# A nanobody interface on profilin-1

An arginine projects from a loop of *Caenorhabditis elegans* profilin-1, an actin-binding protein, offering a positive charge and several hydrogen-bond donors beside a nonpolar patch. This surface was the site of a nanobody design, varied by testing substitutions on the current lead. All structures and binding outcomes came from computational prediction rather than measurement.

Target sequence: MSGWNAYIDTMTAAAPSIKRCAIVGAADGSVWARTEADNVFKASEEELKTFVALFNDVTQVPAKGADIEGVHYVVPRTEESLIFGKKENTGFFAVKTKSAVLIAVYEGPNEVAAQVRKAVESMQTYLNNAGY

Starting nanobody: EVQLVESGGGLVQPGGSLTLSCAASGFTFDDYALAWYRQAPGKKRELVAGISSGGDTVYADSVKGRFTISRDNAKNSVYLQMNSLRAEDTAVYYCAAPSPEGYGFDYWGQGTLVTVSS

Backbone model:
Amino acid sequence: MSGWNAYIDTMTAAAPSIKRCAIVGAADGSVWARTEADNVFKASEEELKTFVALFNDVTQVPAKGADIEGVHYVVPRTEESLIFGKKENTGFFAVKTKSAVLIAVYEGPNEVAAQVRKAVESMQTYLNNAGY
Amino acid sequence: EVQLVESGGGLVQPGGSLTLSCAASGFTFDDYALAWYRQAPGKKRELVAGISSGGDTVYADSVKGRFTISRDNAKNSVYLQMNSLRAEDTAVYYCAAPSPEGYGFDYWGQGTLVTVSS
């Protein structure tokens, strides 16, 4: 098994509308794995540090929105371990596990959003059950 | 019951301006982000502008600098000021709000038509 990269492949296979995704450390935003090559996930470490800190109080996020890869998104609402955002025909889902934040950036209308959420939440459940 | 009612659409010449309004009811307006979407004939519905519960805004690149979203929480209303209108802005414009269980902006009004033509 090639470490965390297999989980990236699993999420992108489960939801083809995912264009880029990453697994980052929940404490500091350090990148554990990400989509590479032609679909590189290119958020800076400082942006990711700021982003994962949003999970410290998700109730404040809808008032401000969120930034990923230099793109600002409106956040319609949140849940305890879930932040999602919208801009144009794109969006993101982010979920927190014990140790990590899973981020998936997708393209498509609201109808594909449920598929993306299901893919990231399935991985959230798997990682939490594995102790991460 | 959530209701969103758009108004203010009409015919306008290129370079002109319109203000769209959306009256909202049936939910706690102040707590939610709101958005304007549009759909031109034969095209996908696209997000034009969003406004957070705290007043922070997001715009599609095609309208940035020309359109302004705003909200008036006392009137439960959201607005779209559209300036420097172009033919490609012709569309039905929809006000949208999130549902408690949805993954985006899931409640929609009936829409208001904007036609930009000479």
């Amino acid at each position: 098994m090639s470490g965390w990269n297999a989980y990236i492949d699993t999420m992108t296979a489960a939801a083809p509308s995912i264009k880029r995704c990453a697994i980052v450390g929940a404490a500091d935003g350090s990148v554990w794995a990400r989509t590479e090559a032609d679909n590189v996930f290119k958020a800076s470490e400082e942006e990711l540090k700021t982003f994962v800190a949003l999970f410290n109080d998700v109730t404040q996020v809808p008032a401000k929105g969120a930034d990923i890869e230099g793109v600002h998104y409106v956040v319609p609402r949140t849940e305890e371990s879930l932040i999602f955002g919208k801009k144009e025909n794109t969006g993101f889902f982010a979920v927190k596990t014990k140790s990590a934040v899973l981020i998936a950036v997708y393209e498509g209308p609201n109808e594909v959003a449920a598929q993306v959420r299901k893919a990231v939440e399935s991985m959230q459940t798997y990682l939490n059950n594995a102790g991460y | 019951e959530v209701q969103l009612v758009e108004s203010g659409g009409g015919l306008v010449q290129p370079g002109g301006s319109l203000t769209l309004s959306c009256a909202a009811s049936g939910f706690t307006f102040d707590d939610y982000a709101l958005a304007w979407y549009r759909q031109a004939p034969g095209k996908k519905r696209e997000l034009v502008a969003g406004i957070s519960s705290g007043g922070d805004t997001v715009y599609a690149d095609s309208v940035k600098g020309r359109f302004t979203i705003s909200r008036d929480n006392a009137k439960n209303s959201v607005y779209l000021q559209m300036n420097s209108l172009r033919a490609e802005d012709t569309a039905v414009y929809y006000c949208a709000a999130p549902s408690p269980e949805g993954y985006g902006f899931d409640y929609w009004g009936q829409g208001t038509l904007v036609t930009v033509s000479s």

Numbering is sequential along each chain, not by an antibody scheme, and substitutions always concern the binder. Initially, its CDR2 loop met target A63, K64 and H72 to V74, while its framework lay against target K87 and E88. CDR1 touched target P76, and CDR3 reached from the loop arginine, R77, to the target helix bearing R117.

## The binding loops and adjacent framework

The first candidate, A to G at position 33 with A to M at position 60, was predicted to bind worse. The alanines had rested against target P76 and E88, respectively. Losing the methyl group beside the proline may have mattered, but no reliable pose emerged to show this.

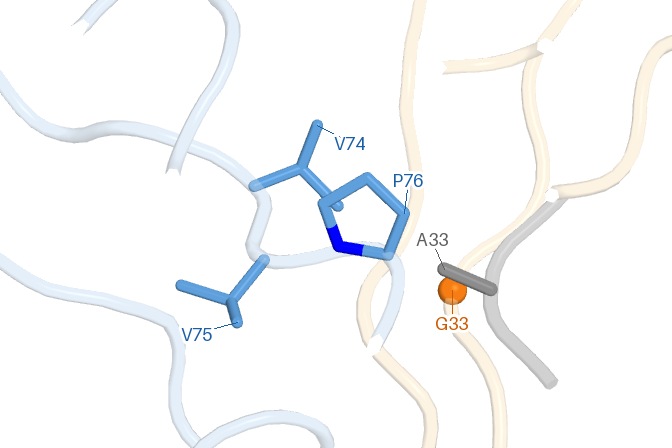
A to G at position 33 near target V74, V75 and P76, with the old side chain gray, the new orange and target residues blue. Only one of the repeated predictions is pictured each time, with dashes for its possible hydrogen bonds; a bond that most other predictions lack is treated as absent in the text.

Combining A to M at position 60, G to D at position 102 and Y to T at position 103 probably worsened predicted binding. Positions 60 and 102 kept their contacts. Threonine still reached target F93 and R117 but lost A113 and A114, suggesting that it covered the helix too sparsely.

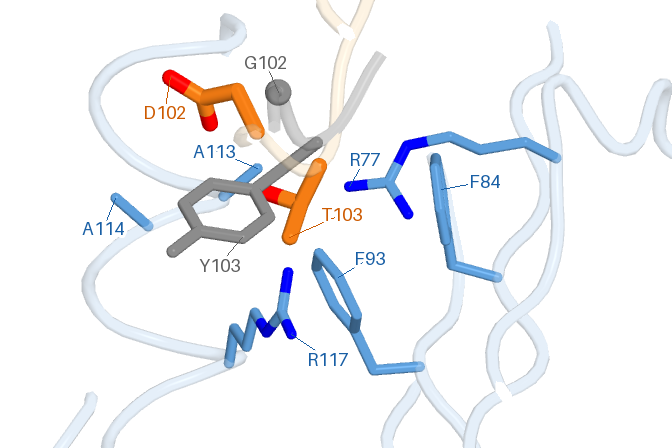
Y to T at position 103 and G to D at position 102, with target R77, F93, A113, A114 and R117.

With only S to T at position 53, the nanobody was predicted to bind worse. Serine had just grazed target P62 and A63, and the variant could not be placed with confidence, so the contacts left the loss unexplained.

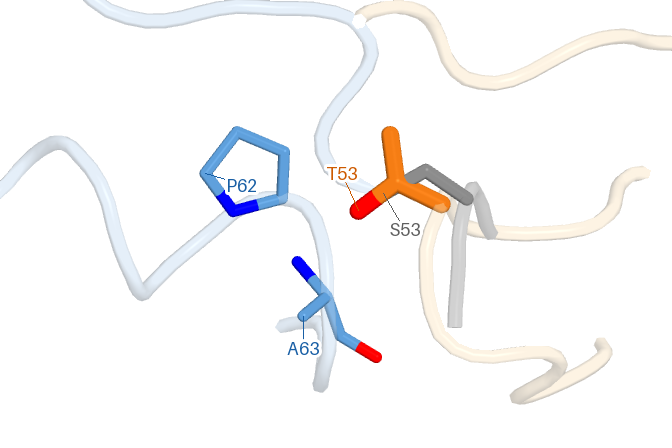
S to T at position 53 beside target P62 and A63.

A candidate carrying A to M at position 60, S to R at position 99 and G to D at position 102 was predicted to bind far worse. The backbone at positions 99 and 102 had hydrogen-bonded to target R77. The new side chains may have disturbed that loop, although no dependable pose was obtained. The starting design remained the current lead.

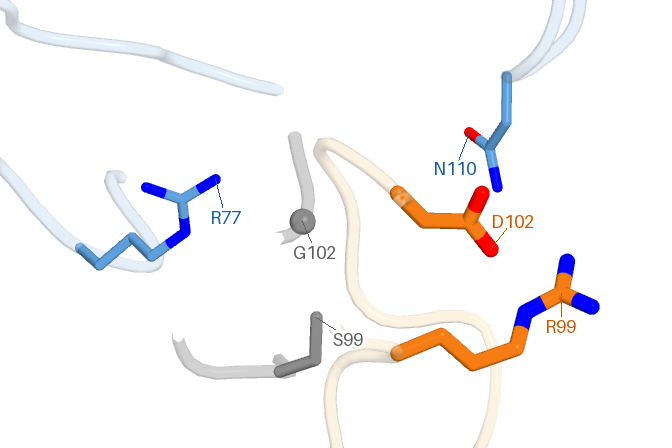
G to D at position 102 and S to R at position 99, near target R77 and N110.

Pairing S to G at position 52 with E to S at position 101 gave a design predicted to bind far better. Position 52 gave up its packing and hydrogen bond with target A63, while position 101 remained marginal to target R77. Binder A33 gained a backbone-to-backbone hydrogen bond with target P76. Glycine may have let the loops settle closer, but neither substitution was tested alone. Both were carried forward.

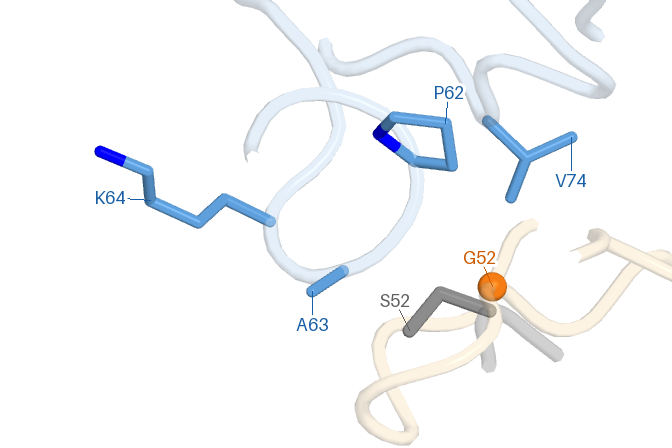
S to G at position 52 among target P62, A63, K64 and V74.

Together, A to I at position 33, D to Y at position 56 and F to E at position 105 made predicted binding far worse. Binder A33 had fitted against target P76, binder D56 had hydrogen-bonded to target H72, and binder F105 had covered target V74, P76 and K86. No credible arrangement replaced these contacts. Crowding, or a charge placed on nonpolar surface, could have been responsible.

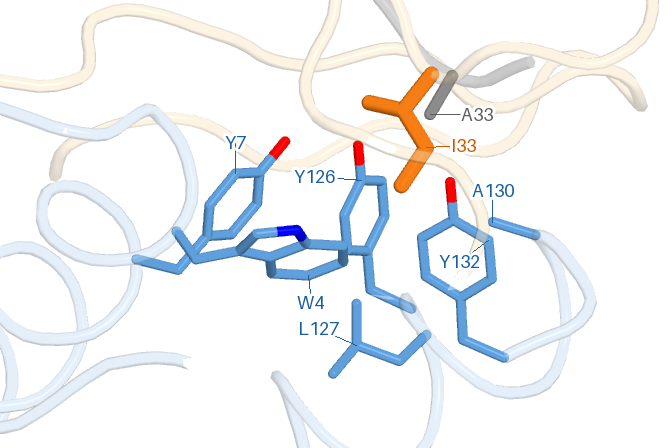
A to I at position 33, with the old binder laid onto the new pose and target W4, Y7, Y126 and Y132 drawn.

## Backbone contacts at target A63 and R77

Introducing S to T at position 53, G to A at position 54 and P to D at position 100 left predicted binding about the same. The added methyl groups met target P62 and A63, while some hydrogen bonds to those residues disappeared, possibly an even exchange. Position 100 kept its backbone bond to target R77.

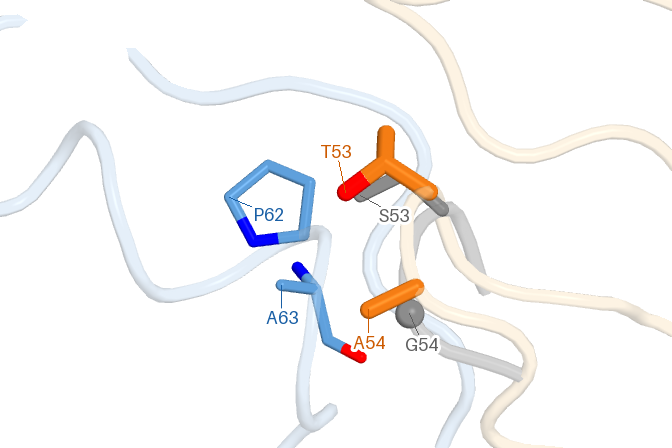
S to T at position 53 and G to A at position 54, beside target P62 and A63.

The next candidate, D to T at position 31, S to R at position 99 and P to D at position 100, was predicted to bind much like the current lead. Position 31 stayed at the fringe of target P62. The other two held target R77 through their backbones, which may explain why such different side chains were tolerated here.

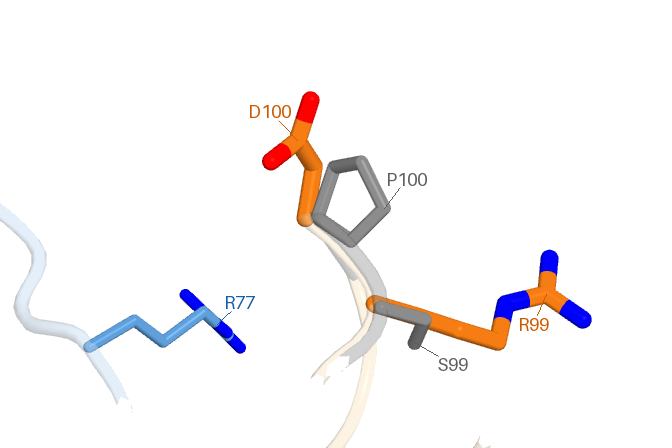
P to D at position 100 and S to R at position 99, beside target R77.

With A to M at position 60 and S to K at position 99, expected binding hardly changed. Methionine lay against target E88 as alanine had. Backbone bonds from positions 99 and 102 to target R77 were lost, perhaps offset by new contacts with target K86.

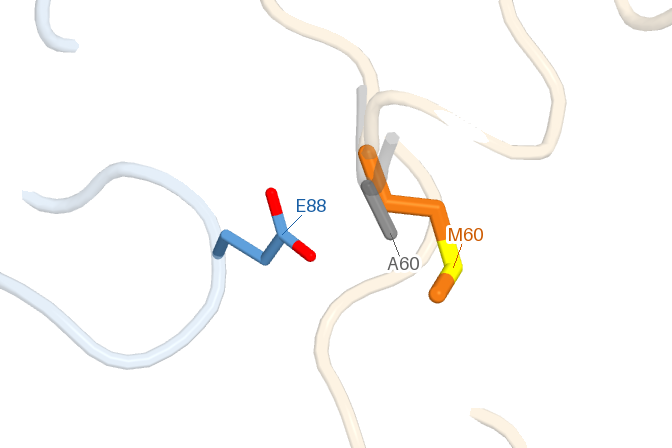
A to M at position 60 beside target E88.

A combination of I to V at position 51, S to T at position 53 and G to A at position 54 was predicted to bind about equally well. Position 51 scarcely reached target V74 in either form, and CDR2 again traded hydrogen bonds for packing. The current lead still carried only the substitutions at positions 52 and 101.

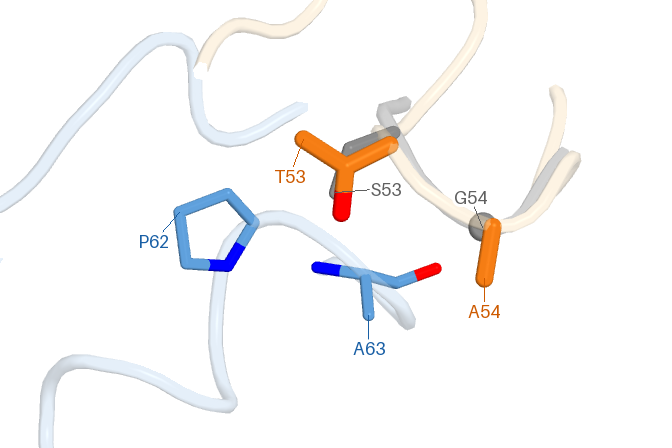
Target P62 and A63 with S to T at position 53 and G to A at position 54.

## CDR3 and the target helix

The candidate with G to D at position 55, P to D at position 100, S to T at position 101 and Y to L at position 103 was predicted to bind slightly better. Leucine left target F93, lay along N110, A113, A114 and R117, and made a backbone bond to target K86. Binder T101 gained a backbone bond to target R117, while positions 55 and 100 kept their contacts. The aspartates may have complemented this arginine-bearing site, but no contribution was isolated. All four entered the current lead.

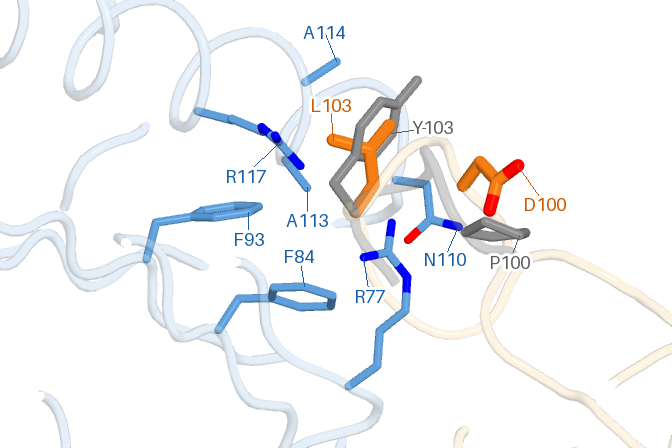
Y to L at position 103 and P to D at position 100, with target R77, F93, N110 and R117.

Making A to M at position 60, D to S at position 100 and L to Y at position 103 had little effect on predicted binding. Positions 60 and 100 kept their partners, and tyrosine reached target L82, F84 and F93. The neighbouring backbone lost its bonds to target R117 but gained one to R77. This candidate was not retained.

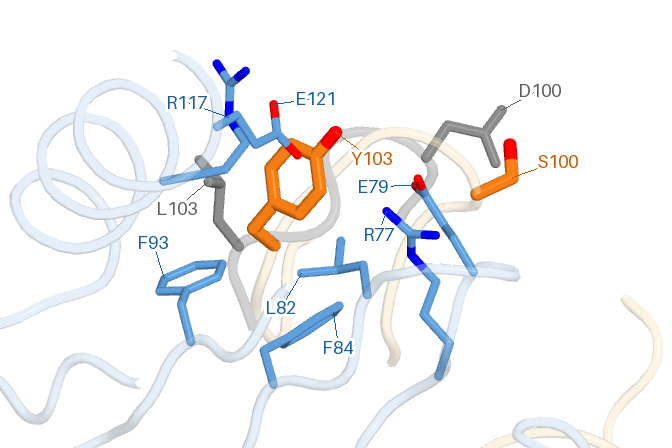
L to Y at position 103 and D to S at position 100, with target R77, L82, F84, F93 and R117.

On its own, L to Y at position 103 yielded a design predicted to bind worse. Tyrosine gained target F93 and a hydrogen bond to R117, but lost K86, N110 and A113. Backbone bonds from positions 101 and 102 shifted from target R117 to R77. Leucine apparently suited this version of the loop, and it stayed.

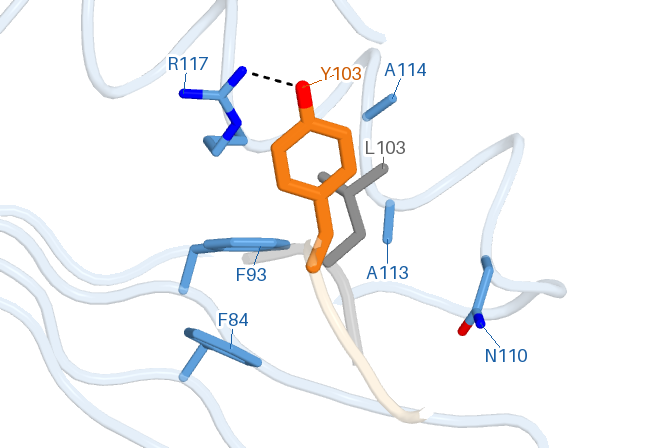
L to Y at position 103 among target F93, N110, A113, A114 and R117.

When I to V at position 51, A to M at position 60 and S to K at position 99 accompanied L to Y at position 103, the nanobody was predicted to bind better. The first three kept their contacts, while tyrosine covered target F93, A113, A114 and R117. The backbone of binder G102 now bridged target R77 and R117, and binder D106 hydrogen-bonded to target N110. Since tyrosine alone had been unfavourable, the gain presumably depended on its companions. This candidate became the current lead.

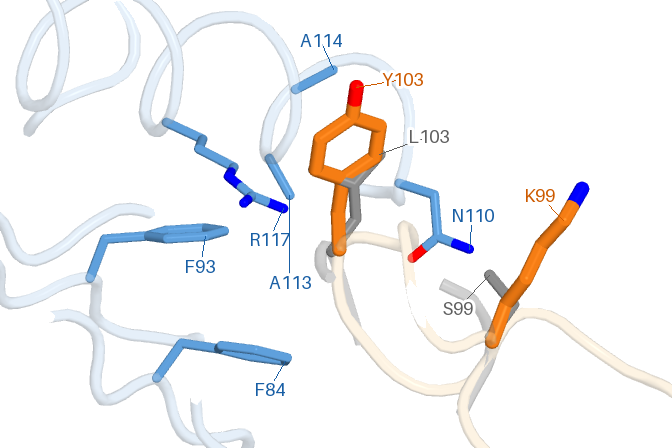
L to Y at position 103 and S to K at position 99, with target F93, N110, A113, A114 and R117.

## The edge at target P62

Adding L to M at position 34 and S to T at position 53 left predicted binding essentially unchanged, and neither was kept. Position 34 made no persistent target contact, and threonine reproduced serine's interactions with target P62 and A63.

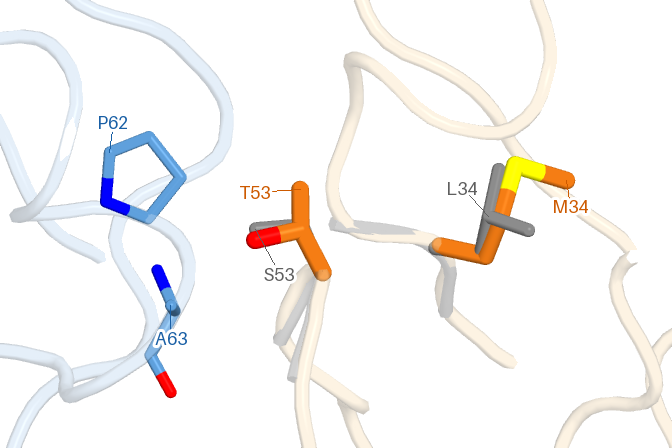
S to T at position 53 and L to M at position 34, with target P62 and A63.

## What the site favours

The best design carried V51, G52, D55, M60, K99, D100 and T101, with Y103 restored, and was predicted to bind far better than the starting nanobody.

Final sequence: EVQLVESGGGLVQPGGSLTLSCAASGFTFDDYALAWYRQAPGKKRELVAGVGSGDDTVYMDSVKGRFTISRDNAKNSVYLQMNSLRAEDTAVYYCAAPKDTGYGFDYWGQGTLVTVSS

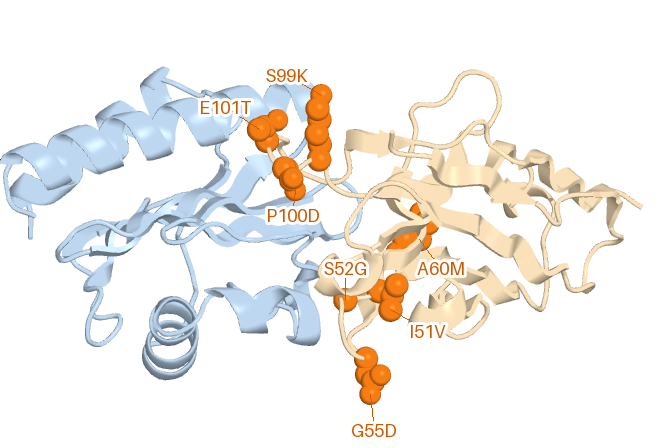
The final complex, with the target pale blue, the binder pale orange and side chains that differ from the start as orange spheres.

The predictions favoured a binder with small residues facing target P62, A63 and P76: alanine at position 33 and glycine at 52, the latter part of the pair that gave the largest gain. Nonpolar binder V58, P98 and F105 covered the patch around target V74 and P76. Binder aspartates supplied polar anchors, D56 to target H72, D61 to target K87 and D106 to target N110.

CDR3 hydrogen-bonded to target R77 and R117 through its backbone, and positions 99 to 101 accepted varied side chains. Position 103 favoured a large hydrophobic residue, leucine or tyrosine according to the surrounding sequence. Threonine at position 53 brought no evident benefit and was tolerated only in designs with G52.

The predictions argued against combinations that resized position 33, placed tyrosine at 56, charged position 105, put aspartate at 102 or shrank position 103 to threonine, although none of these substitutions was tested alone.